The target is an Actinomycetes protein containing a resolvase/invertase-type catalytic domain, and the sequence used here is: MELLRLSVAARRVGLHPDTLRVWADAGKVPVVWVGRERRFPSQALEALVEGNGGQARERREALYVRVSGRTGQESSLAAQEAELRASTAGEVVAVFRDRASGLRESRPGLDRLLRRAQNGEFTHVRVTHEDRLARFGAAWITALLARDQVRVEVLHPKAGAPGGSEELLADFRSLVASFSGRLYGIRSRQARRRLLQAAAAPSAQGAADSEA

The starting design is a 75-residue minibinder: QSSLDEYLEYGEQILEKIVKGEKITEEEKAELERLSQKAKRDHAEEMREGGMDEVFEVFMETKAKLFKEAFELNQ

Modelled complex:
Amino acid sequence: MELLRLSVAARRVGLHPDTLRVWADAGKVPVVWVGRERRFPSQALEALVEGNGGQARERREALYVRVSGRTGQESSLAAQEAELRASTAGEVVAVFRDRASGLRESRPGLDRLLRRAQNGEFTHVRVTHEDRLARFGAAWITALLARDQVRVEVLHPKAGAPGGSEELLADFRSLVASFSGRLYGIRSRQARRRLLQAAAAPSAQGAADSEA
Amino acid sequence: QSSLDEYLEYGEQILEKIVKGEKITEEEKAELERLSQKAKRDHAEEMREGGMDEVFEVFMETKAKLFKEAFELNQ
């Protein structure tokens, strides 16, 4: 297995290096870091080429915008949306919005985004800054979306300003809610799989499926 | 109640205390860590079987980082 530099990797898969860089930043392509330089395993690139023949025509984007209640340091929701639309590389099919509403901040827009991503409704999520998704949960949200074949693209990849303890509590609750939804789905699929496996078992009088 | 539910409920209680300005004791920090490790152990196979083991690891690490900053704010 060769570890290829960006320019060589991009040539191998027939992409512009900037495009491959964006995909790597979104976690869509496996990378190995050698110091501060990313390298691309040749086998991962070959798998990418095999699966990526129509990628550009399948690009469907969701935009996510949020204000946290801190003043003077954040773009308005409208300004964030306008900036995201100016930078899109495909059709925008959804926009999700959240606002701070006091001490008990909730993120119903992010919750809907995660649910609709699970349903395959878009291929990309765009945010102006990573901390729009979560201050301490952006890696978690990105990992969830990656499992649904949704790539996160961040226009300004600099970390956001420090928040207070109320923002940390809000992030905690949002992360718990998003994880709990996924865990429920896993437990439901596992229970169904076990029932189907029990029904298929080659026993003389295996337990009949006794579902209600 | 699962070990993960115990961890998350306790973690929320800790953060609520920090928001109120209450000091977090070393015993409370130790209990949070104990519950975290227990949740990791008790749910590891469930997450692996569900194909969620990497996502679960990121989730737990994200929580650890969040609490680290929360304790720094609490001093």

The site is largely helical. The binder's first and third helices cover a hydrophobic stretch of the target that includes Phe136, Trp140, Leu168, Leu169, Phe172 and Phe179, while the target's Arg147, Arg173 and Arg187 offer polar contacts. Every structure and binding outcome described here comes from computation rather than experiment. Each mutant is built on the running best, initially the starting design, and compared with it.

## Leucine at 69

How does predicted affinity change with E69L? It falls. Glu69, on the binder's third helix, rests against the target's Phe136 and Leu168. Leucine looks like a natural partner for these greasy residues, but the mutant cannot be placed reliably on the target, so there are no new contacts to explain the loss.

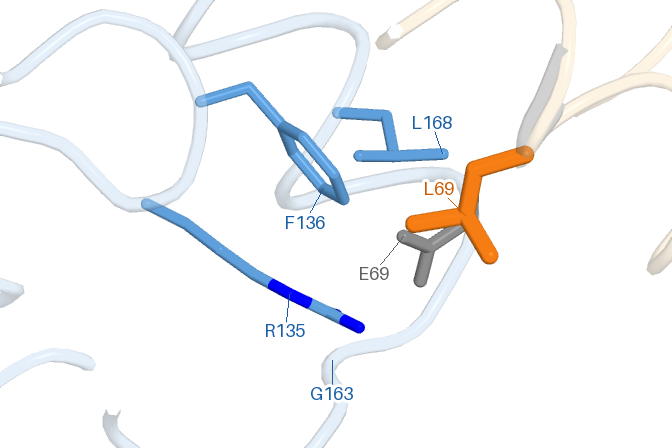
E69L laid onto the earlier pose near the target's Phe136 and Leu168, with the old side chain gray, the new one orange and target residues blue. Throughout, dashed lines are the polar contacts of just the one model drawn; the text follows the consensus of the predictions, so the two can differ.

## Isoleucine at 12

Does E12I strengthen binding? No, binding is predicted to get weaker. Glu12, on the binder's first helix, lies against the target's Phe172 and forms a salt bridge with its Arg173. Isoleucine cannot pair with a charge, which may matter in this design, though the mutant's pose is too uncertain to tell.

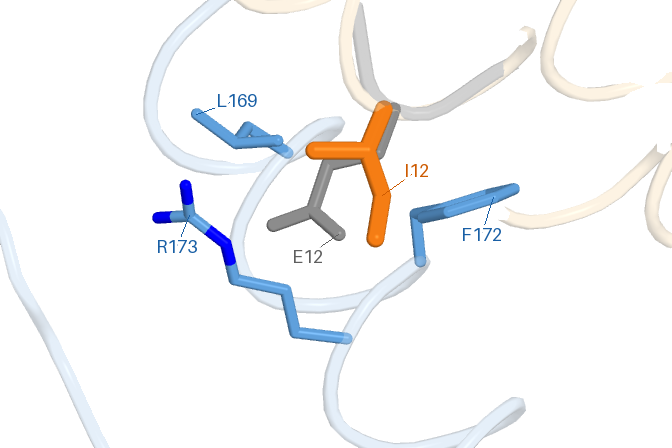
E12I laid onto the earlier pose, beside the target's Leu169, Phe172 and Arg173.

## Phenylalanine at 15

What effect does L15F have on affinity? Computed affinity decreases. Leu15, on the binder's first helix, nestles against the target's Leu169 and Phe172. A rigid ring may be too bulky there, but without a trustworthy pose for the mutant, that remains a guess.

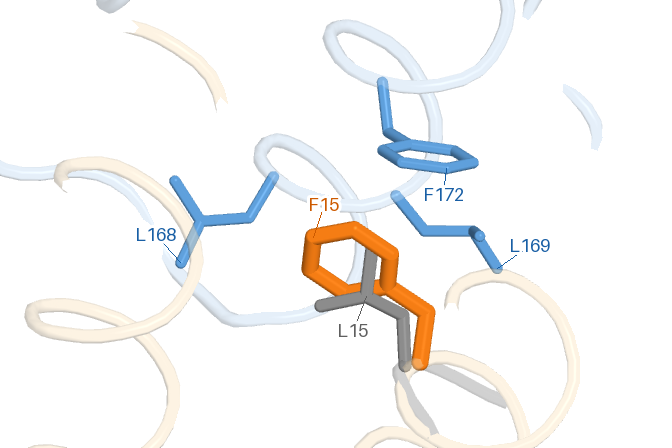
L15F laid onto the earlier pose, with the target's Leu168, Leu169 and Phe172.

## Leucine at 55

Does V55L help or hurt? It helps predicted binding. On the binder's third helix, Val55 touches the target's Trp140 and Arg147. Leucine keeps both and also reaches Ala143, suggesting that the longer side chain fills the space better. Elsewhere, the binder's Lys63 gains a hydrogen bond to the backbone of the target's Phe172. This mutant becomes the running best.

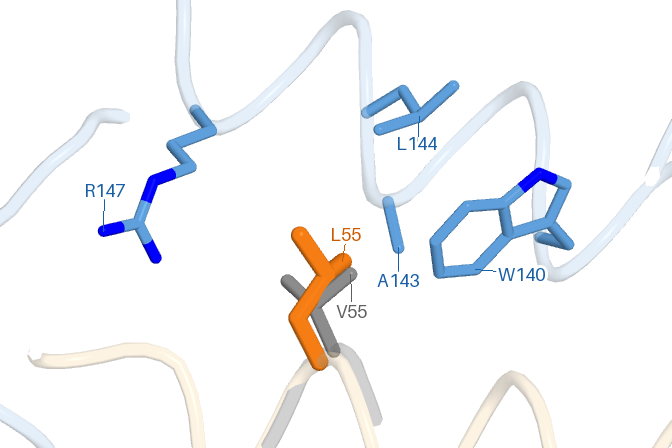
V55L among the target's Trp140, Ala143, Leu144 and Arg147.

## Tyrosine at 59

What happens to predicted affinity with F59Y? It falls sharply. Phe59, on the binder's third helix, sits among the target's Trp140, Leu175, Val176 and Phe179. Tyrosine adds only a hydroxyl, but burying a polar group in such oily surroundings is usually costly. That is a plausible cause, although the mutant yields no dependable pose.

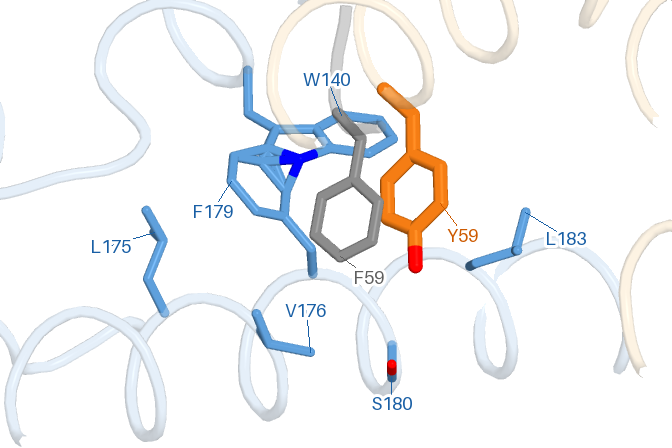
F59Y with target residues including Trp140, Leu175, Val176 and Phe179.

## Valine at 56

Does F56V make binding stronger? No, modelled binding gets much weaker. Phe56, on the binder's third helix, meets the target's Phe179. Valine is shorter, lacks a ring and is less comfortable in a helix. Any of these could contribute, and where the mutant sits is uncertain.

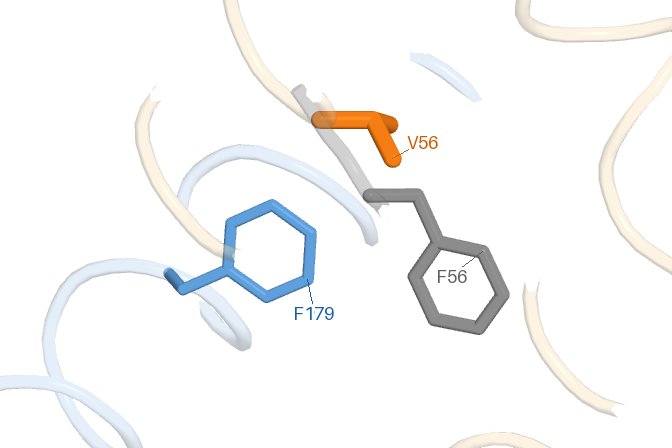
F56V next to the target's Phe179.

## Leucine at 50

How does G50L affect affinity? Predicted affinity increases. Gly50, at the end of the binder's second helix, only grazes the target's Arg147, Ile186 and Gln190. Leucine supplies a side chain that settles against Ile186.

The binder's Met52 and Thr62 also pick up the target's Leu183 and Gly137, respectively, while its Glu46 stops packing against the target's Arg187. The added hydrophobic contact probably outweighs that loss, and G50L joins V55L in the running best.

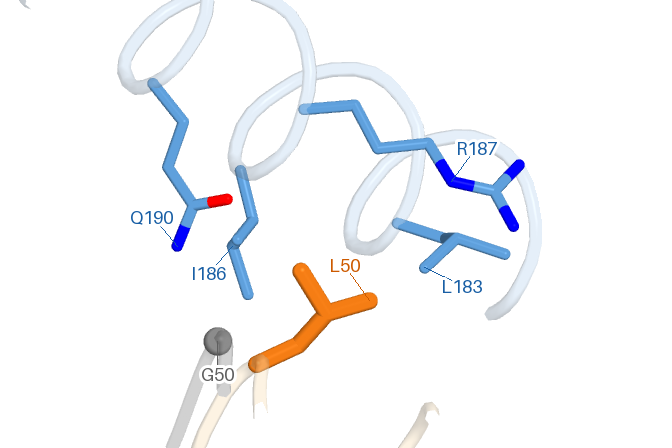
G50L near the target's Leu183, Ile186, Arg187 and Gln190.

## Tryptophan at 55

Is L55W a help or a hindrance? It hurts predicted binding. In the running best, the binder's Leu55 fits among the target's Trp140, Ala143, Leu144 and Arg147. Tryptophan gives these up and merely brushes the target's Phe179, while the binder's Thr62 parts from the target's Gly137 and Trp140. The double ring seems too large for the space, and Leu55 stays.

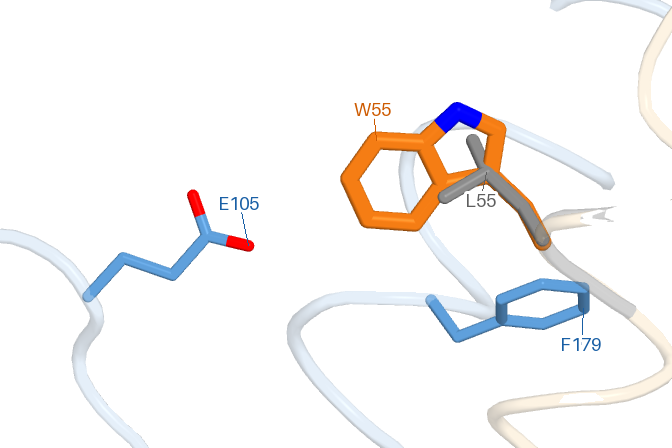
L55W near the target's Glu105 and Phe179, with the old binder laid onto the new pose.

## Valine at 11

Which way does predicted affinity move with G11V? It drops. Gly11, on the binder's first helix, hardly reaches the target's Phe172, and valine makes a proper contact with it. However, the binder's Phe67 loses that same ring, and its Phe59 loses the target's Val176. The added bulk may displace more useful packing.

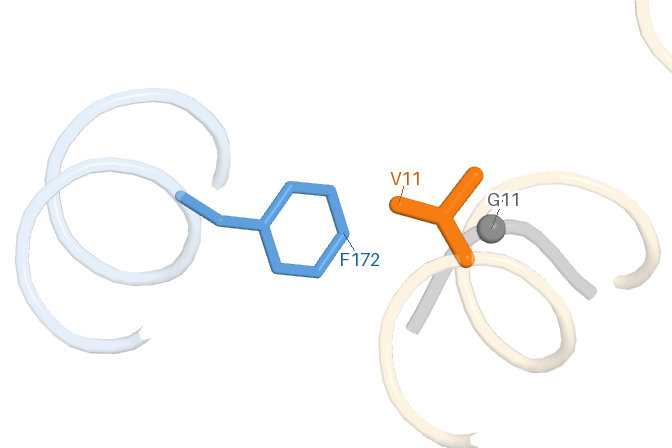
G11V beside the target's Phe172.

## Leucine at 59

Does F59L tighten binding? No, binding is expected to be far weaker. Leucine keeps the target's Leu175 and Phe179 but misses Trp140 and Val176, which phenylalanine reaches. The binder's Leu55 also comes away from the target's Trp140, Ala143 and Arg147. Together with the tyrosine result, this suggests that the position needs both the size of a ring and a wholly nonpolar side chain.

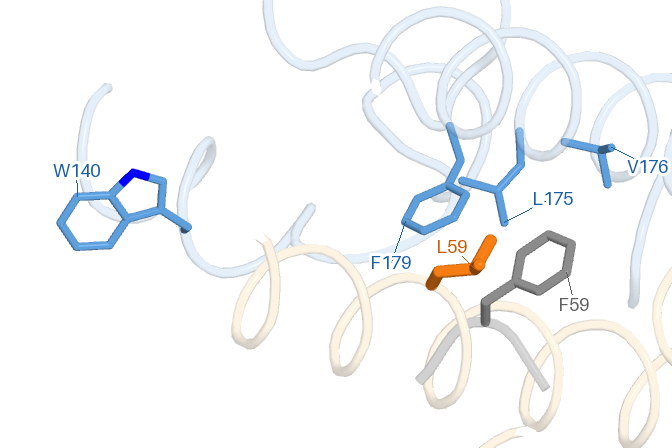
F59L with the target's Trp140, Leu175, Val176 and Phe179.

## Isoleucine at 12, in a new background

What does E12I do to affinity now that the binder carries Leu50 and Leu55? It has no discernible effect on the prediction. Isoleucine keeps the contact with the target's Phe172 and gives up the salt bridge to Arg173, while the binder's Thr62 loses the target's Gly137. Since the same mutation hurts the starting design, the bridge's value appears to depend on the rest of the interface. The running best retains Glu12.

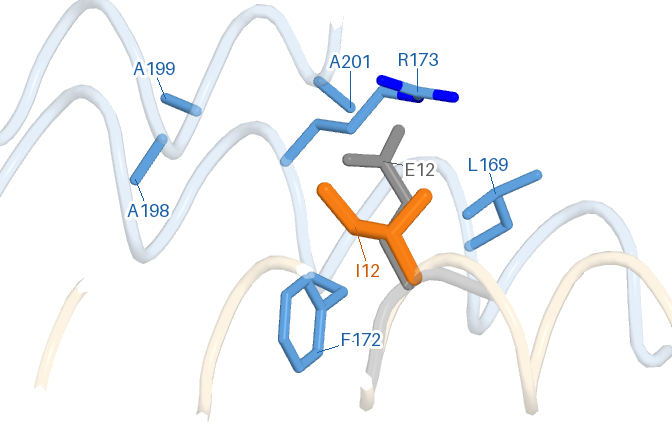
E12I with target residues including Leu169, Phe172 and Arg173, the old binder laid onto the new pose.

## Tryptophan at 19

Does V19W help or hurt? It hurts computed affinity. At this spot on the binder's first helix, valine and tryptophan both touch the target's Ser165, Glu166 and Leu169. The larger residue finds no new partner, and the binder's Leu4, Glu12 and Glu16 lose their packing against the target's Phe179, Phe172 and Leu169, respectively. Tryptophan may be levering the helix away.

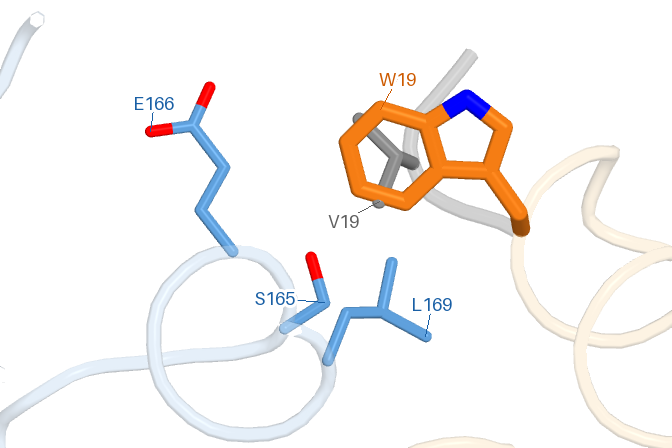
V19W against the target's Ser165, Glu166 and Leu169.

## Lysine at 69

How does predicted affinity respond to E69K? It rises. Lysine touches the target's Phe136 and Leu168 just as glutamate does, so the contacts do not explain the gain. Given leucine's poorer showing, a flexible chain with a charged tip, preferably positive, may suit this binder position. E69K is carried forward.

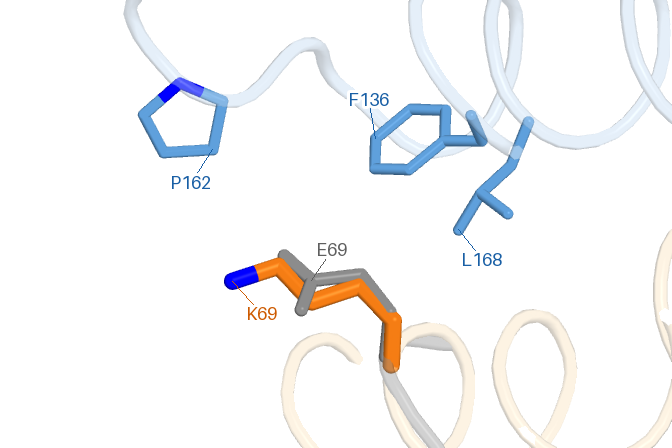
E69K near the target's Phe136, Pro162 and Leu168.

## Glutamate at 51

Does G51E strengthen binding? Yes, it strengthens modelled binding. Gly51, in the loop between the binder's second and third helices, makes a backbone hydrogen bond to the target's Arg147. Glutamate preserves it, leans on the target's Leu6 and forms salt bridges with its Arg21 and Arg38.

More bridges appear nearby, joining the binder's Arg48, Glu49 and Asp53 to the target's Glu37, Arg36 and Arg5, respectively. The negative charge probably helps engage this arginine-rich region, and G51E enters the running best.

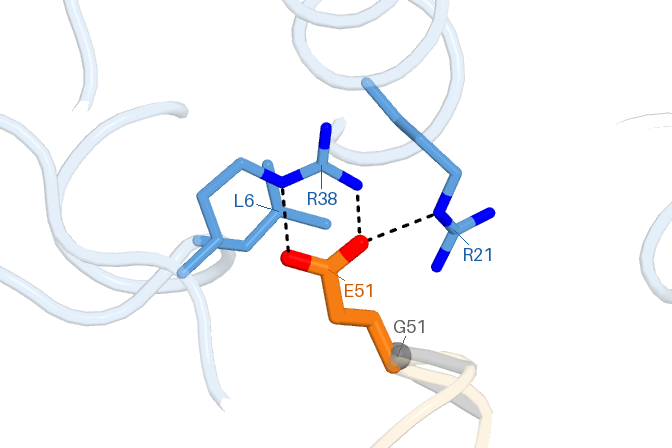
G51E with the target's Leu6, Arg21 and Arg38, the old binder laid onto the new pose.

## Aspartate at 54

What is the effect of E54D on affinity? Predicted affinity decreases steeply. Glu54, early in the binder's third helix, only skims the target's Ser7, and aspartate makes no lasting target contact. The binder's Glu51 also loses its backbone hydrogen bond to the target's Arg147. Aspartate is a poorer helix former and might unsettle the adjoining loop, but the contacts hardly account for so large a drop.

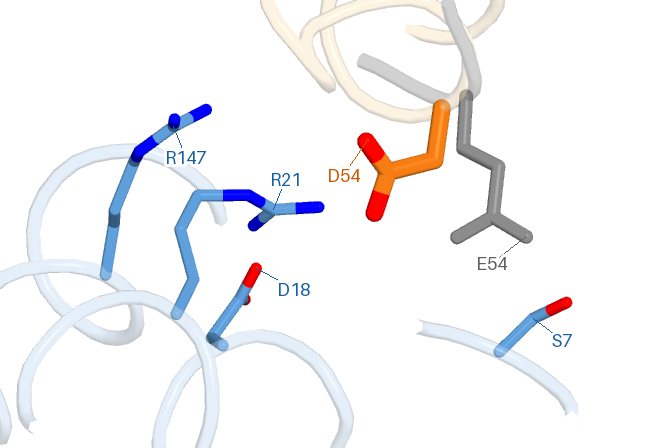
E54D with the target's Ser7, Asp18, Arg21 and Arg147.

## Glutamate at 55

Does L55E help binding or hurt it? It is predicted to hurt badly. Glutamate abandons leucine's place among the target's Trp140, Ala143, Leu144 and Arg147, and pairs with the target's Arg182 instead. The binder's Arg48 and Glu49 also lose their bridges to the target's Glu37 and Arg36. A charge probably fits poorly in the mostly hydrophobic space that leucine fills, so the running best is unchanged.

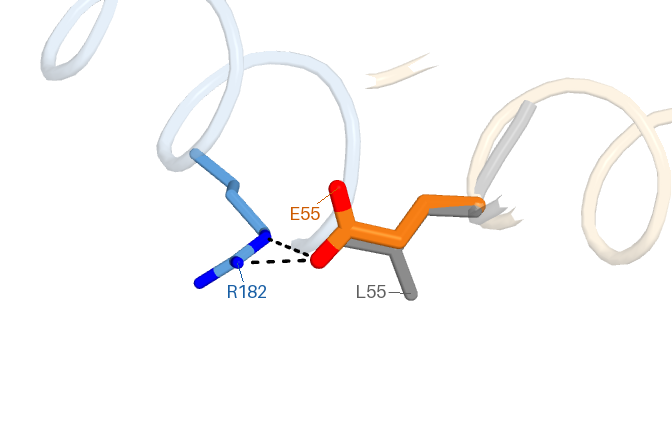
L55E beside the target's Arg182, with the old binder laid onto the new pose.

## What this target wants

The best design overall carries G50L, G51E, V55L and E69K, and its predicted binding is far better than the starting design's, with a confidently modelled interface.

Its sequence is: QSSLDEYLEYGEQILEKIVKGEKITEEEKAELERLSQKAKRDHAEEMRELEMDELFEVFMETKAKLFKKAFELNQ

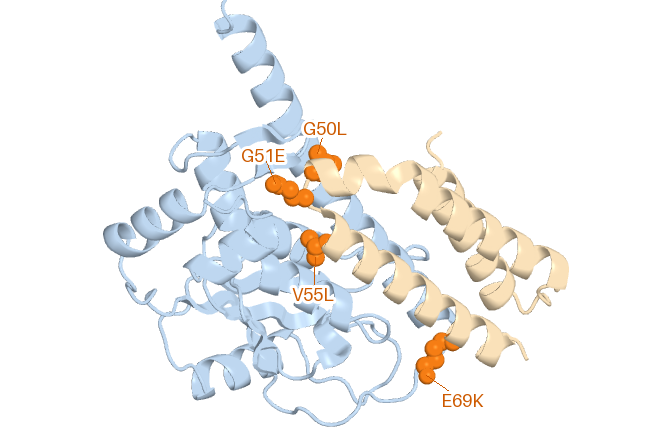
The final complex, with the target pale blue, the binder pale orange and the side chains that differ from the start shown as orange spheres.

The predictions favor a closely fitted hydrophobic core on the binder's third helix. Phe56 and Phe59 meet the target's Phe179, and Phe59 also reaches its Trp140 and Val176. At binder position 55, leucine outranks a smaller, a much larger and a charged alternative. The binder's Leu50 extends this surface to the target's Ile186. Along the first helix, the binder's Gly11, Leu15 and Val19 each fare better than the bulkier replacement tried.

Around that core, the predictions favor well-placed charges on the binder: Glu51 facing the target's Arg21 and Arg38, lysine at 69, and glutamate rather than aspartate at 54. The binder's Glu12, opposite the target's Arg173, is worth keeping, though its advantage depends on the background. The changes to avoid are shrinking Phe56 or Phe59, adding polarity at 55 or 59, crowding position 55 or the first helix, and assuming that a greasy neighbor always calls for a greasy side chain.